The target was an EF-hand domain-containing protein from Euteleostomi, the bony vertebrates. Its site was a largely hydrophobic surface formed by several helices and a short loop, with charged residues at the edges.

Target sequence: MSSVNRKLIQALAETISKQVKHFNKTEVECLIRGFNYLVEQNISKNTAGGLDRGRFRSILHDMFGMTDYMIMDGVFRTFDKDNDGSVSVKEWIEGLSVFLRGTLEEKIKCKLSTLLPDSYT

The starting design was a 90-residue minibinder: MSERARRLQRFVGGNPEAQRIIFGDPEIAEIFERALDRIDEIVEAAEEDLSEEEKEILKAMLGALLAAMFLLGSPADRRRIVRQIRRFLD

The two are predicted to dock like this:
């Protein structure tokens, strides 16, 4: 049973590491395992393989004691680039790649894509 | 410079603005270090059989998330974040 999950994680890591410039395949495997741990930690199953806004808030609340929804949702939007209400494992790893190891230009583009309102013309 | 400060440098060492925001305020730096210490405790207590490398990656992910909260906010947001985390840690 667990060997099937390991093979799926390895295949996913190979795909993501080709698309994300700042982490190698081994690092991506670890990040996927970390993401799965966060998704599975004492949260009822209701995911399509990602972190919705409520679960993301729960992580910030449970790990750091955060209660300010505006701040927590701002952080969530930094990762949820497609603005579909769910942070996929790929979006998670891409966001960490930019914040931990990205160039200044990448960090600025990430913030601009998240912070600019859609109503701008 | 403490061991915790070296972890913080790891996340923001390539970003002078982030260094000034976090290191330039002793209260923010203190709370960030205490929160990283709490993250270490939580990860080391996890029931999963994680390798030492996997533990370090998970700690780095949670530390990066914490840094993002401070960096995205206004100065007023940062003061609110500090109060919330301090209450939680105390």

The binder's helix 4 lay across the site, from the target's C30 and L31 past W92 to V75, while helix 5 ran alongside the target's M63 to I71. All structures were computed, and every statement about binding rests on a prediction for the interface, not on a measurement. Each round changed binder residues in the template, the best design up to that point.

## Round 1: position 61

M61R was predicted to bind far more weakly than the starting design. The methionine, on helix 4, had rested against the target's L31, G34 and W92, and the variant had no reliable pose. A long, charged side chain was probably hard to bury in this mostly nonpolar pocket.

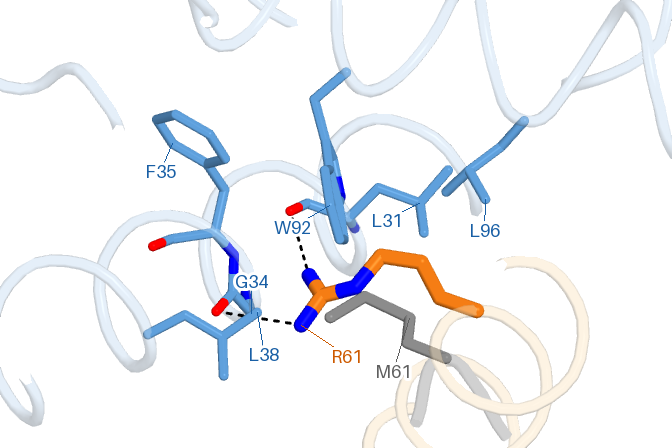
M61R near the target's L31, G34 and W92, with the old side chain in gray, the new one in orange and target residues in blue. Only one of the repeated predictions is pictured each time, with dashes for its possible hydrogen bonds; only those that persist from model to model count as bonds in the text.

## Round 2: position 58

L58T ranked higher and became the template. On helix 4, leucine had only grazed the target's G34 and Y37, and threonine grazed just G34. Elsewhere, binder L62 gained the target's L38 and binder A68 gained F99, while binder L65 lost F64. The smaller side chain may have let the helix settle differently.

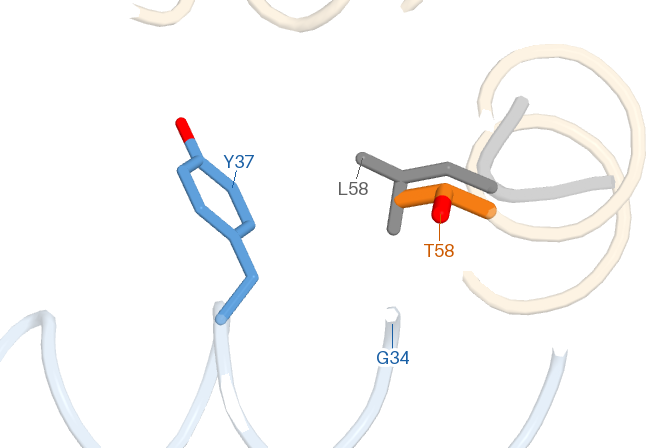
L58T beside the target's G34 and Y37.

## Round 3: positions 38, 53, 60 and 65

R38E+E53Q+A60G+L65F ranked far lower, with no dependable pose. Binder R38 and A60 had been marginal contacts and E53 had met the target's C30, whereas L65 had sat among the target's F56, L60, F79 and W92. A rigid ring could have crowded that pocket, or glycine could have loosened helix 4, but neither was tested alone.

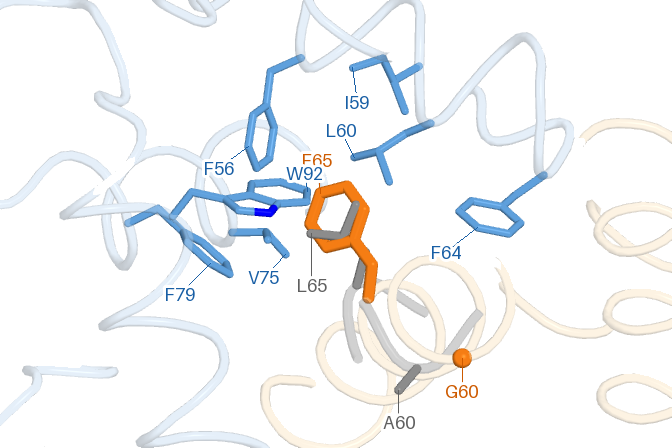
L65F and A60G with the target's F56, L60, F79 and W92.

## Round 4: position 85

With I85N, predicted binding was much weaker. The helix 5 isoleucine had leaned on the target's F64, and the variant could not be placed with confidence. Asparagine, with no methyl group, was probably a poor partner for that ring.

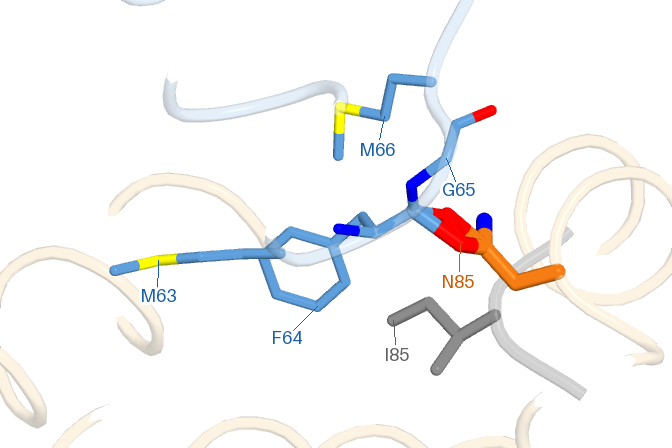
I85N by the target's M63, F64, G65 and M66.

## Round 5: position 54

E54I ranked below the template. The glutamate on helix 4 had touched the target's C30 and formed a salt bridge with R33. Isoleucine met Y37 instead, and the pose shifted, adding contacts with the target's L100 and K107 but dropping others, including binder L62 against L38. The charge pair may have helped hold the original position.

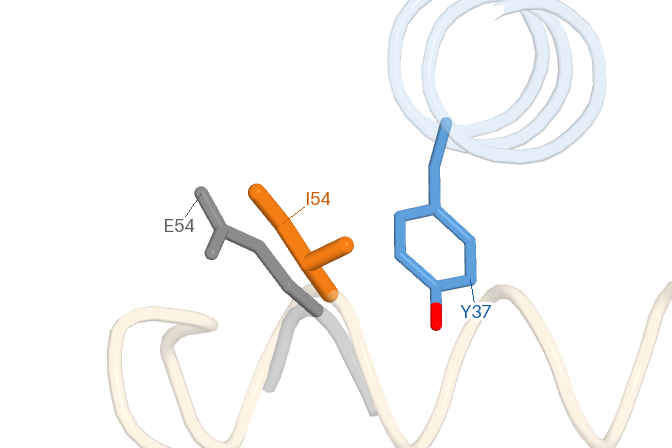
E54I near the target's Y37, with the old binder laid onto the new pose.

## Round 6: position 81

I81L was predicted to bind more weakly. Both side chains reached from helix 5 to the target's M66 and I71, but binder Q84 lost its packing against M66 and binder I85 lost F64. Despite a new backbone hydrogen bond to the target's K111, the altered branching seemed to unsettle the neighboring contacts.

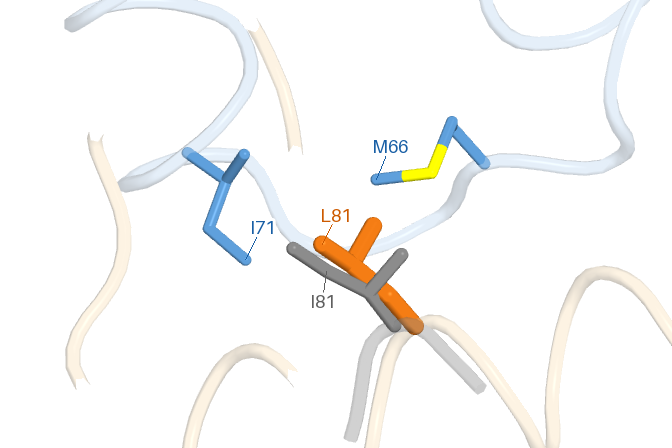
I81L against the target's M66 and I71.

## Round 7: position 61

M61Q was predicted to bind more tightly and was carried forward. Glutamine kept methionine's contacts with the target's L31, G34 and W92, gave up L38 and L96, and hydrogen-bonded to W92 and the L31 backbone. Binder L65 also regained the target's F64. Uncharged and similar in length to methionine, glutamine apparently satisfied polar groups in the pocket without arginine's burial cost.

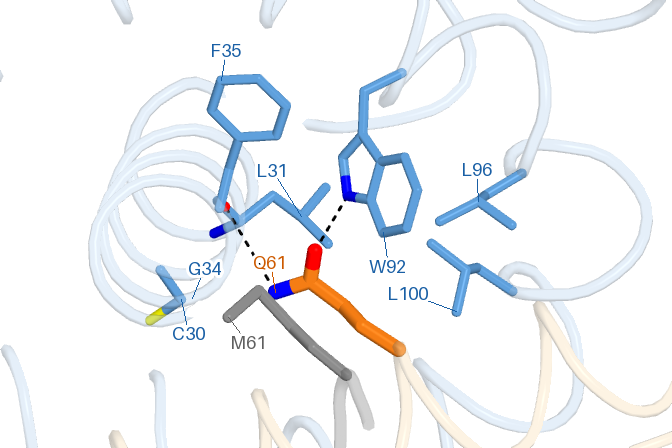
M61Q among the target's L31, G34, W92 and L96.

## Round 8: position 88

F88H left the ranking about level, so the template stayed. Phenylalanine, late in helix 5, had covered the target's M63, F64 and G65. Histidine kept the latter two and hydrogen-bonded to the backbone of D62 and M63, perhaps an even trade of nonpolar surface for polar bonds.

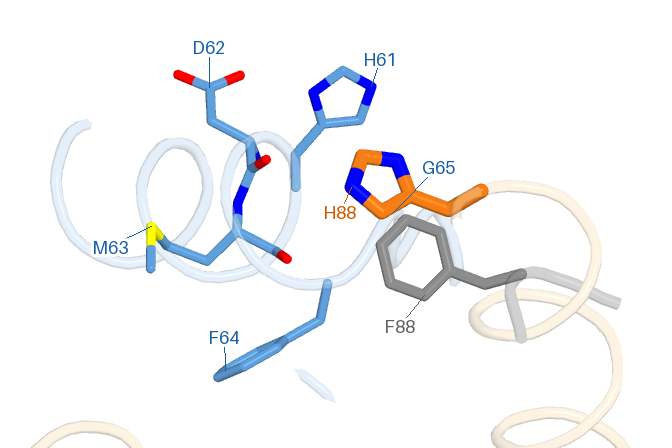
F88H beside the target's D62, M63, F64 and G65.

## Round 9: positions 54, 62, 65 and 88

E54D+L62Q+L65R+F88R fell far below the template and yielded no trustworthy pose. Binder E54 had by then only brushed the target's R33, but L62 had lain against L38 and M63, L65 in the aromatic pocket, and F88 over M63 to G65. Putting polar or charged groups at these hydrophobic contacts was the likely problem, though no single change could be blamed.

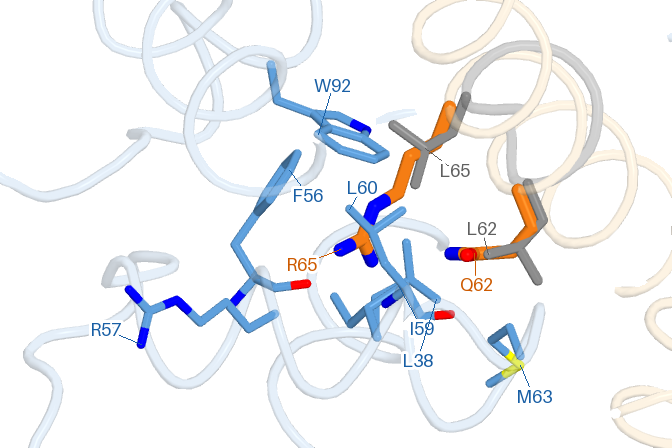
L65R and L62Q near the target's L38, F56, L60, M63 and W92, with the variant laid onto the earlier design's pose.

## Round 10: position 64

A64F ranked lower. The helix 4 alanine had touched the target's L100, and phenylalanine reached L96 as well. The added contact did not explain the result, although the ring may have been too bulky for the space.

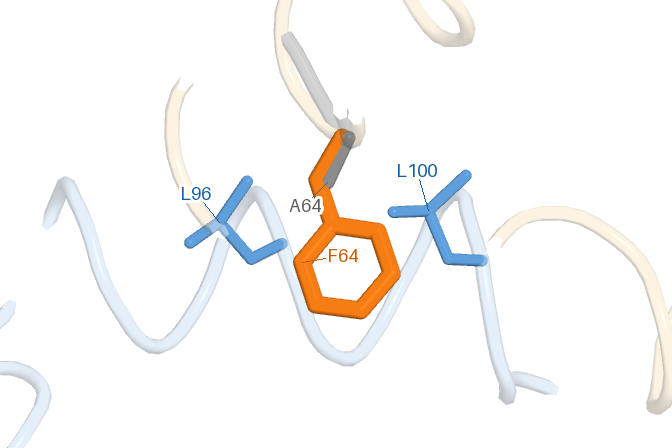
A64F against the target's L96 and L100, with the old binder laid onto the new pose.

## Round 11: position 53

E53K made little difference to predicted binding and was not kept. The glutamate on helix 4 no longer had a consistent partner, while lysine touched the target's C30. Tolerance of a charge reversal suggested a peripheral position.

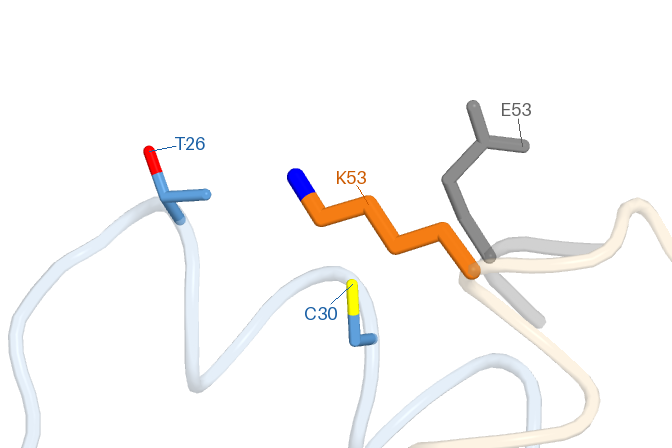
E53K near the target's T26 and C30, with the old binder laid onto the new pose.

## Round 12: position 11

F11H ranked about the same, and the template stood. Neither ring, on helix 1, made lasting contact with the target, so there was probably little to gain or lose.

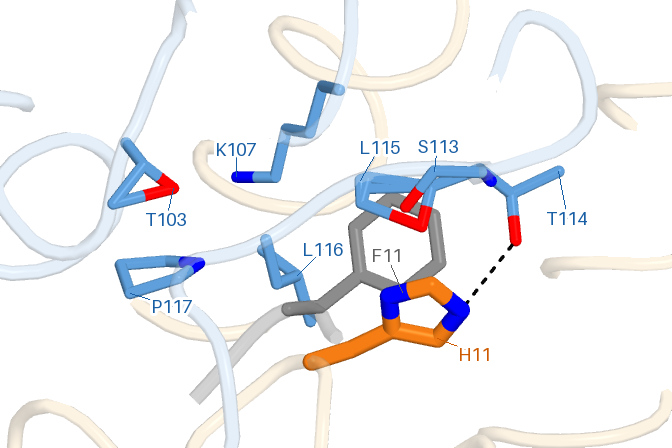
F11H with the target's K107, T114, L115 and P117.

## Round 13: position 66

L66H was predicted to bind far more weakly, and no convincing pose emerged. The helix 4 leucine had pressed against the target's F64. A polar ring probably fitted badly there, and it may also have disturbed the binder's own packing.

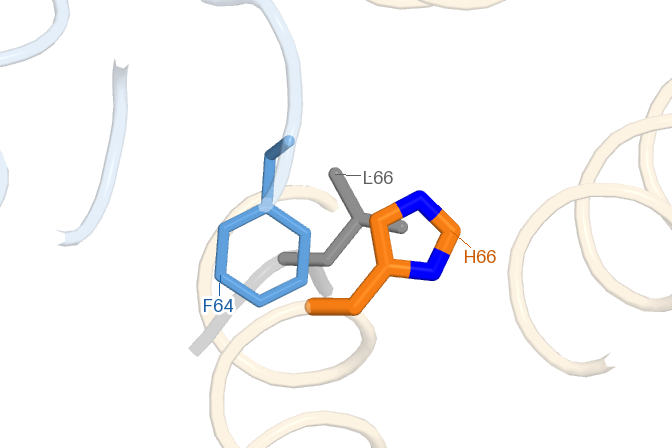
L66H next to the target's F64.

## Round 14: positions 12, 61, 62 and 65

V12A+Q61N+L62F+L65I ranked much lower. Binder position 12 had no regular contact before or after, and phenylalanine at 62 added the target's I59 to L38 and M63. Asparagine at 61, shorter than glutamine, lost the hydrogen bonds and merely skimmed its pocket. Isoleucine at 65 kept the target's L60 and W92 but lost F56, F64 and F79. Insufficient reach at both pockets was a plausible cause, though the changes were not separated.

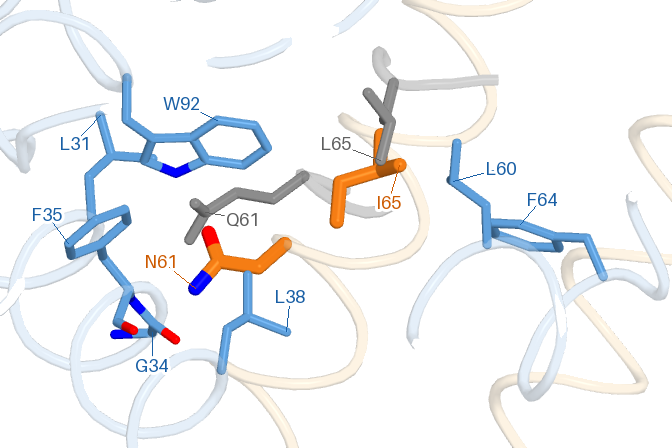
L65I and Q61N with the target's L31, G34, L60, F64 and W92.

## Round 15: positions 13, 16, 57 and 85

For G13L+P16R+I57E+I85E, predicted binding was far weaker and the pose uncertain. Binder G13 and P16 had lacked stable target contacts, while I57 had met the target's C30 and I85 its F64. Glutamates at those nonpolar contacts may have been costly, and replacing glycine and proline could also have altered the fold.

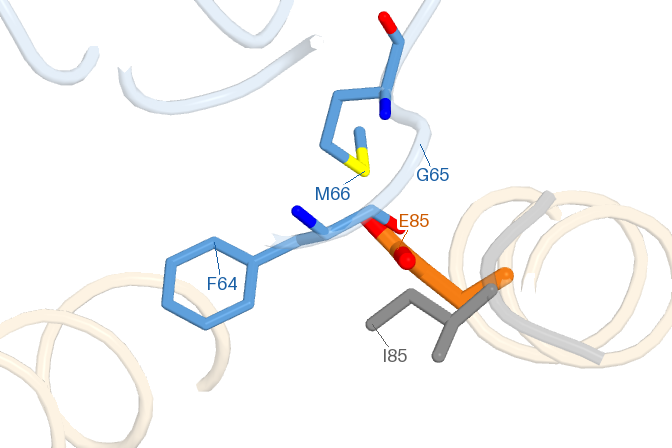
I85E near the target's F64, G65 and M66, with the variant laid onto the earlier design's pose.

## Round 16: positions 50, 65, 85 and 88

L50F+L65M+I85T+F88H ranked higher and became the template. Phenylalanine at binder loop position 50 added the target's R33 to leucine's contact with Y37. Flexible methionine at 65 kept the target's F56, L60 and W92, gaining I59 while losing F64 and F79. Threonine at 85 traded packing against the target's F64 for a hydrogen bond to its backbone; unlike asparagine, it retained isoleucine's branching and a methyl group. Histidine at 88 again bonded to the target's D62 and M63 backbone. F88H alone had been neutral, and the gain could not be assigned to any one change.

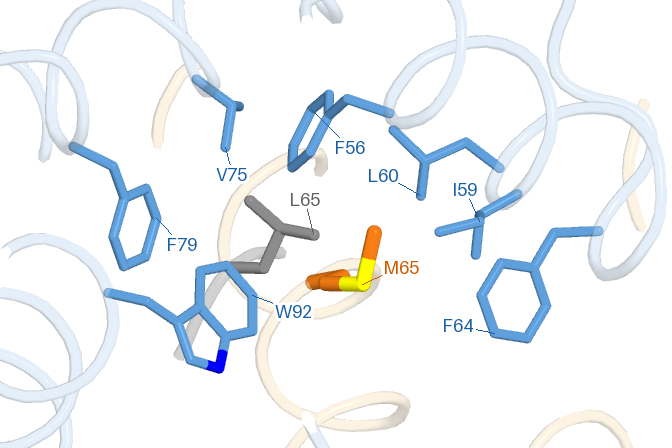
L65M among the target's F56, I59, L60 and W92.

## Round 17: position 11

F11Y left predicted binding essentially unchanged and was not adopted. Phenylalanine now rested on the target's L100, whereas tyrosine only lightly touched L100 and R101. This helix 1 contact seemed to contribute little.

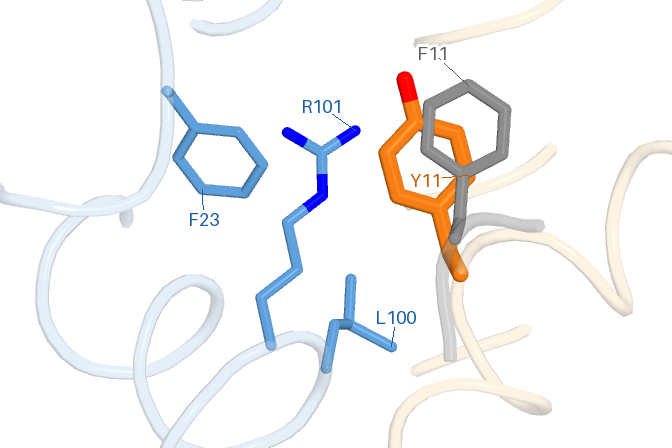
F11Y near the target's L100 and R101.

## Round 18: positions 48, 50, 69 and 89

E48D+F50L+M69A+L89K ranked far lower and lacked a reliable pose. Binder E48 and F50 had met the target's Y37, F50 also touching R33, and L89 had grazed M63. Binder M69 had filled the space among the target's L60, M66, I71 and M72. Emptying that pocket with alanine was a likely contributor, though it was not tested separately.

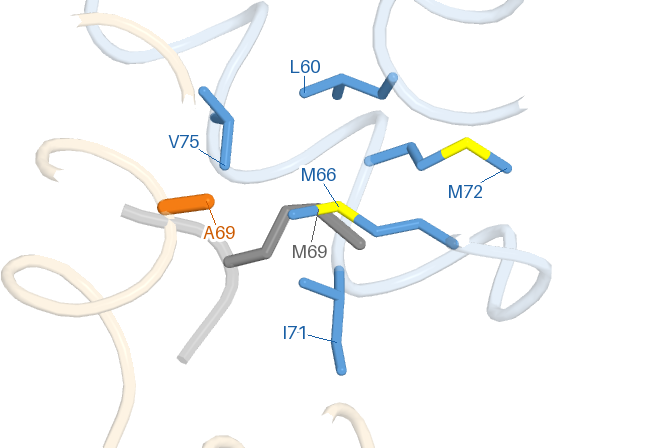
M69A with the target's L60, M66, I71 and M72.

## The final design

The best design overall came from round 16 and carried L50F+L58T+M61Q+L65M+I85T+F88H. It ranked far above the start, with a confidently predicted interface.

Final sequence: MSERARRLQRFVGGNPEAQRIIFGDPEIAEIFERALDRIDEIVEAAEEDFSEEEKEITKAQLGAMLAAMFLLGSPADRRRIVRQTRRHLD

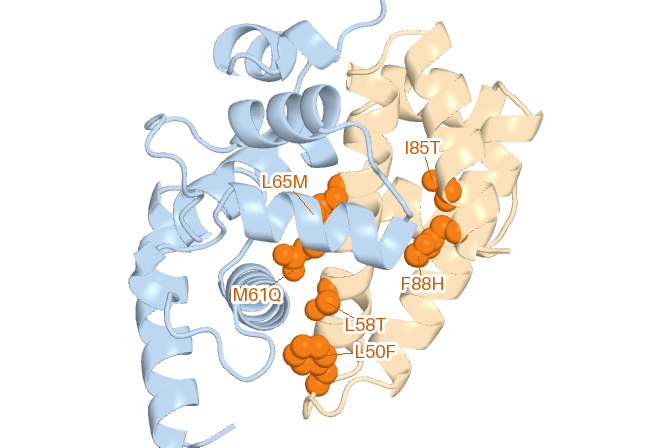
The final complex, with the target in pale blue, the binder in pale orange and the side chains that differ from the start as orange spheres.

## What the target wanted

The predictions favored a mostly hydrophobic helix 4 with a well-placed polar group. Binder position 61 did best with glutamine, neutral and long enough to hydrogen-bond to the target's W92. Leucine suited 66, against the target's F64, and smaller residues suited 58 and 64. Evidence from combined changes pointed to methionine or leucine at 65, methionine at 69 and nonpolar residues at 57 and 62.

Around this core, the predictions favored glutamate at 54 near the target's R33 and isoleucine at 81 against its M66. Position 85 accepted isoleucine or, in combination, threonine, and 88 accepted phenylalanine or histidine. Positions 11 and 53 tolerated the changes tried.

The predictions argued against charges in the hydrophobic pockets, histidine at 66, asparagine at 85, a bulky ring at 64 and, less certainly, shorter side chains at 61 and 69. Extra contacts alone did not ensure a higher rank.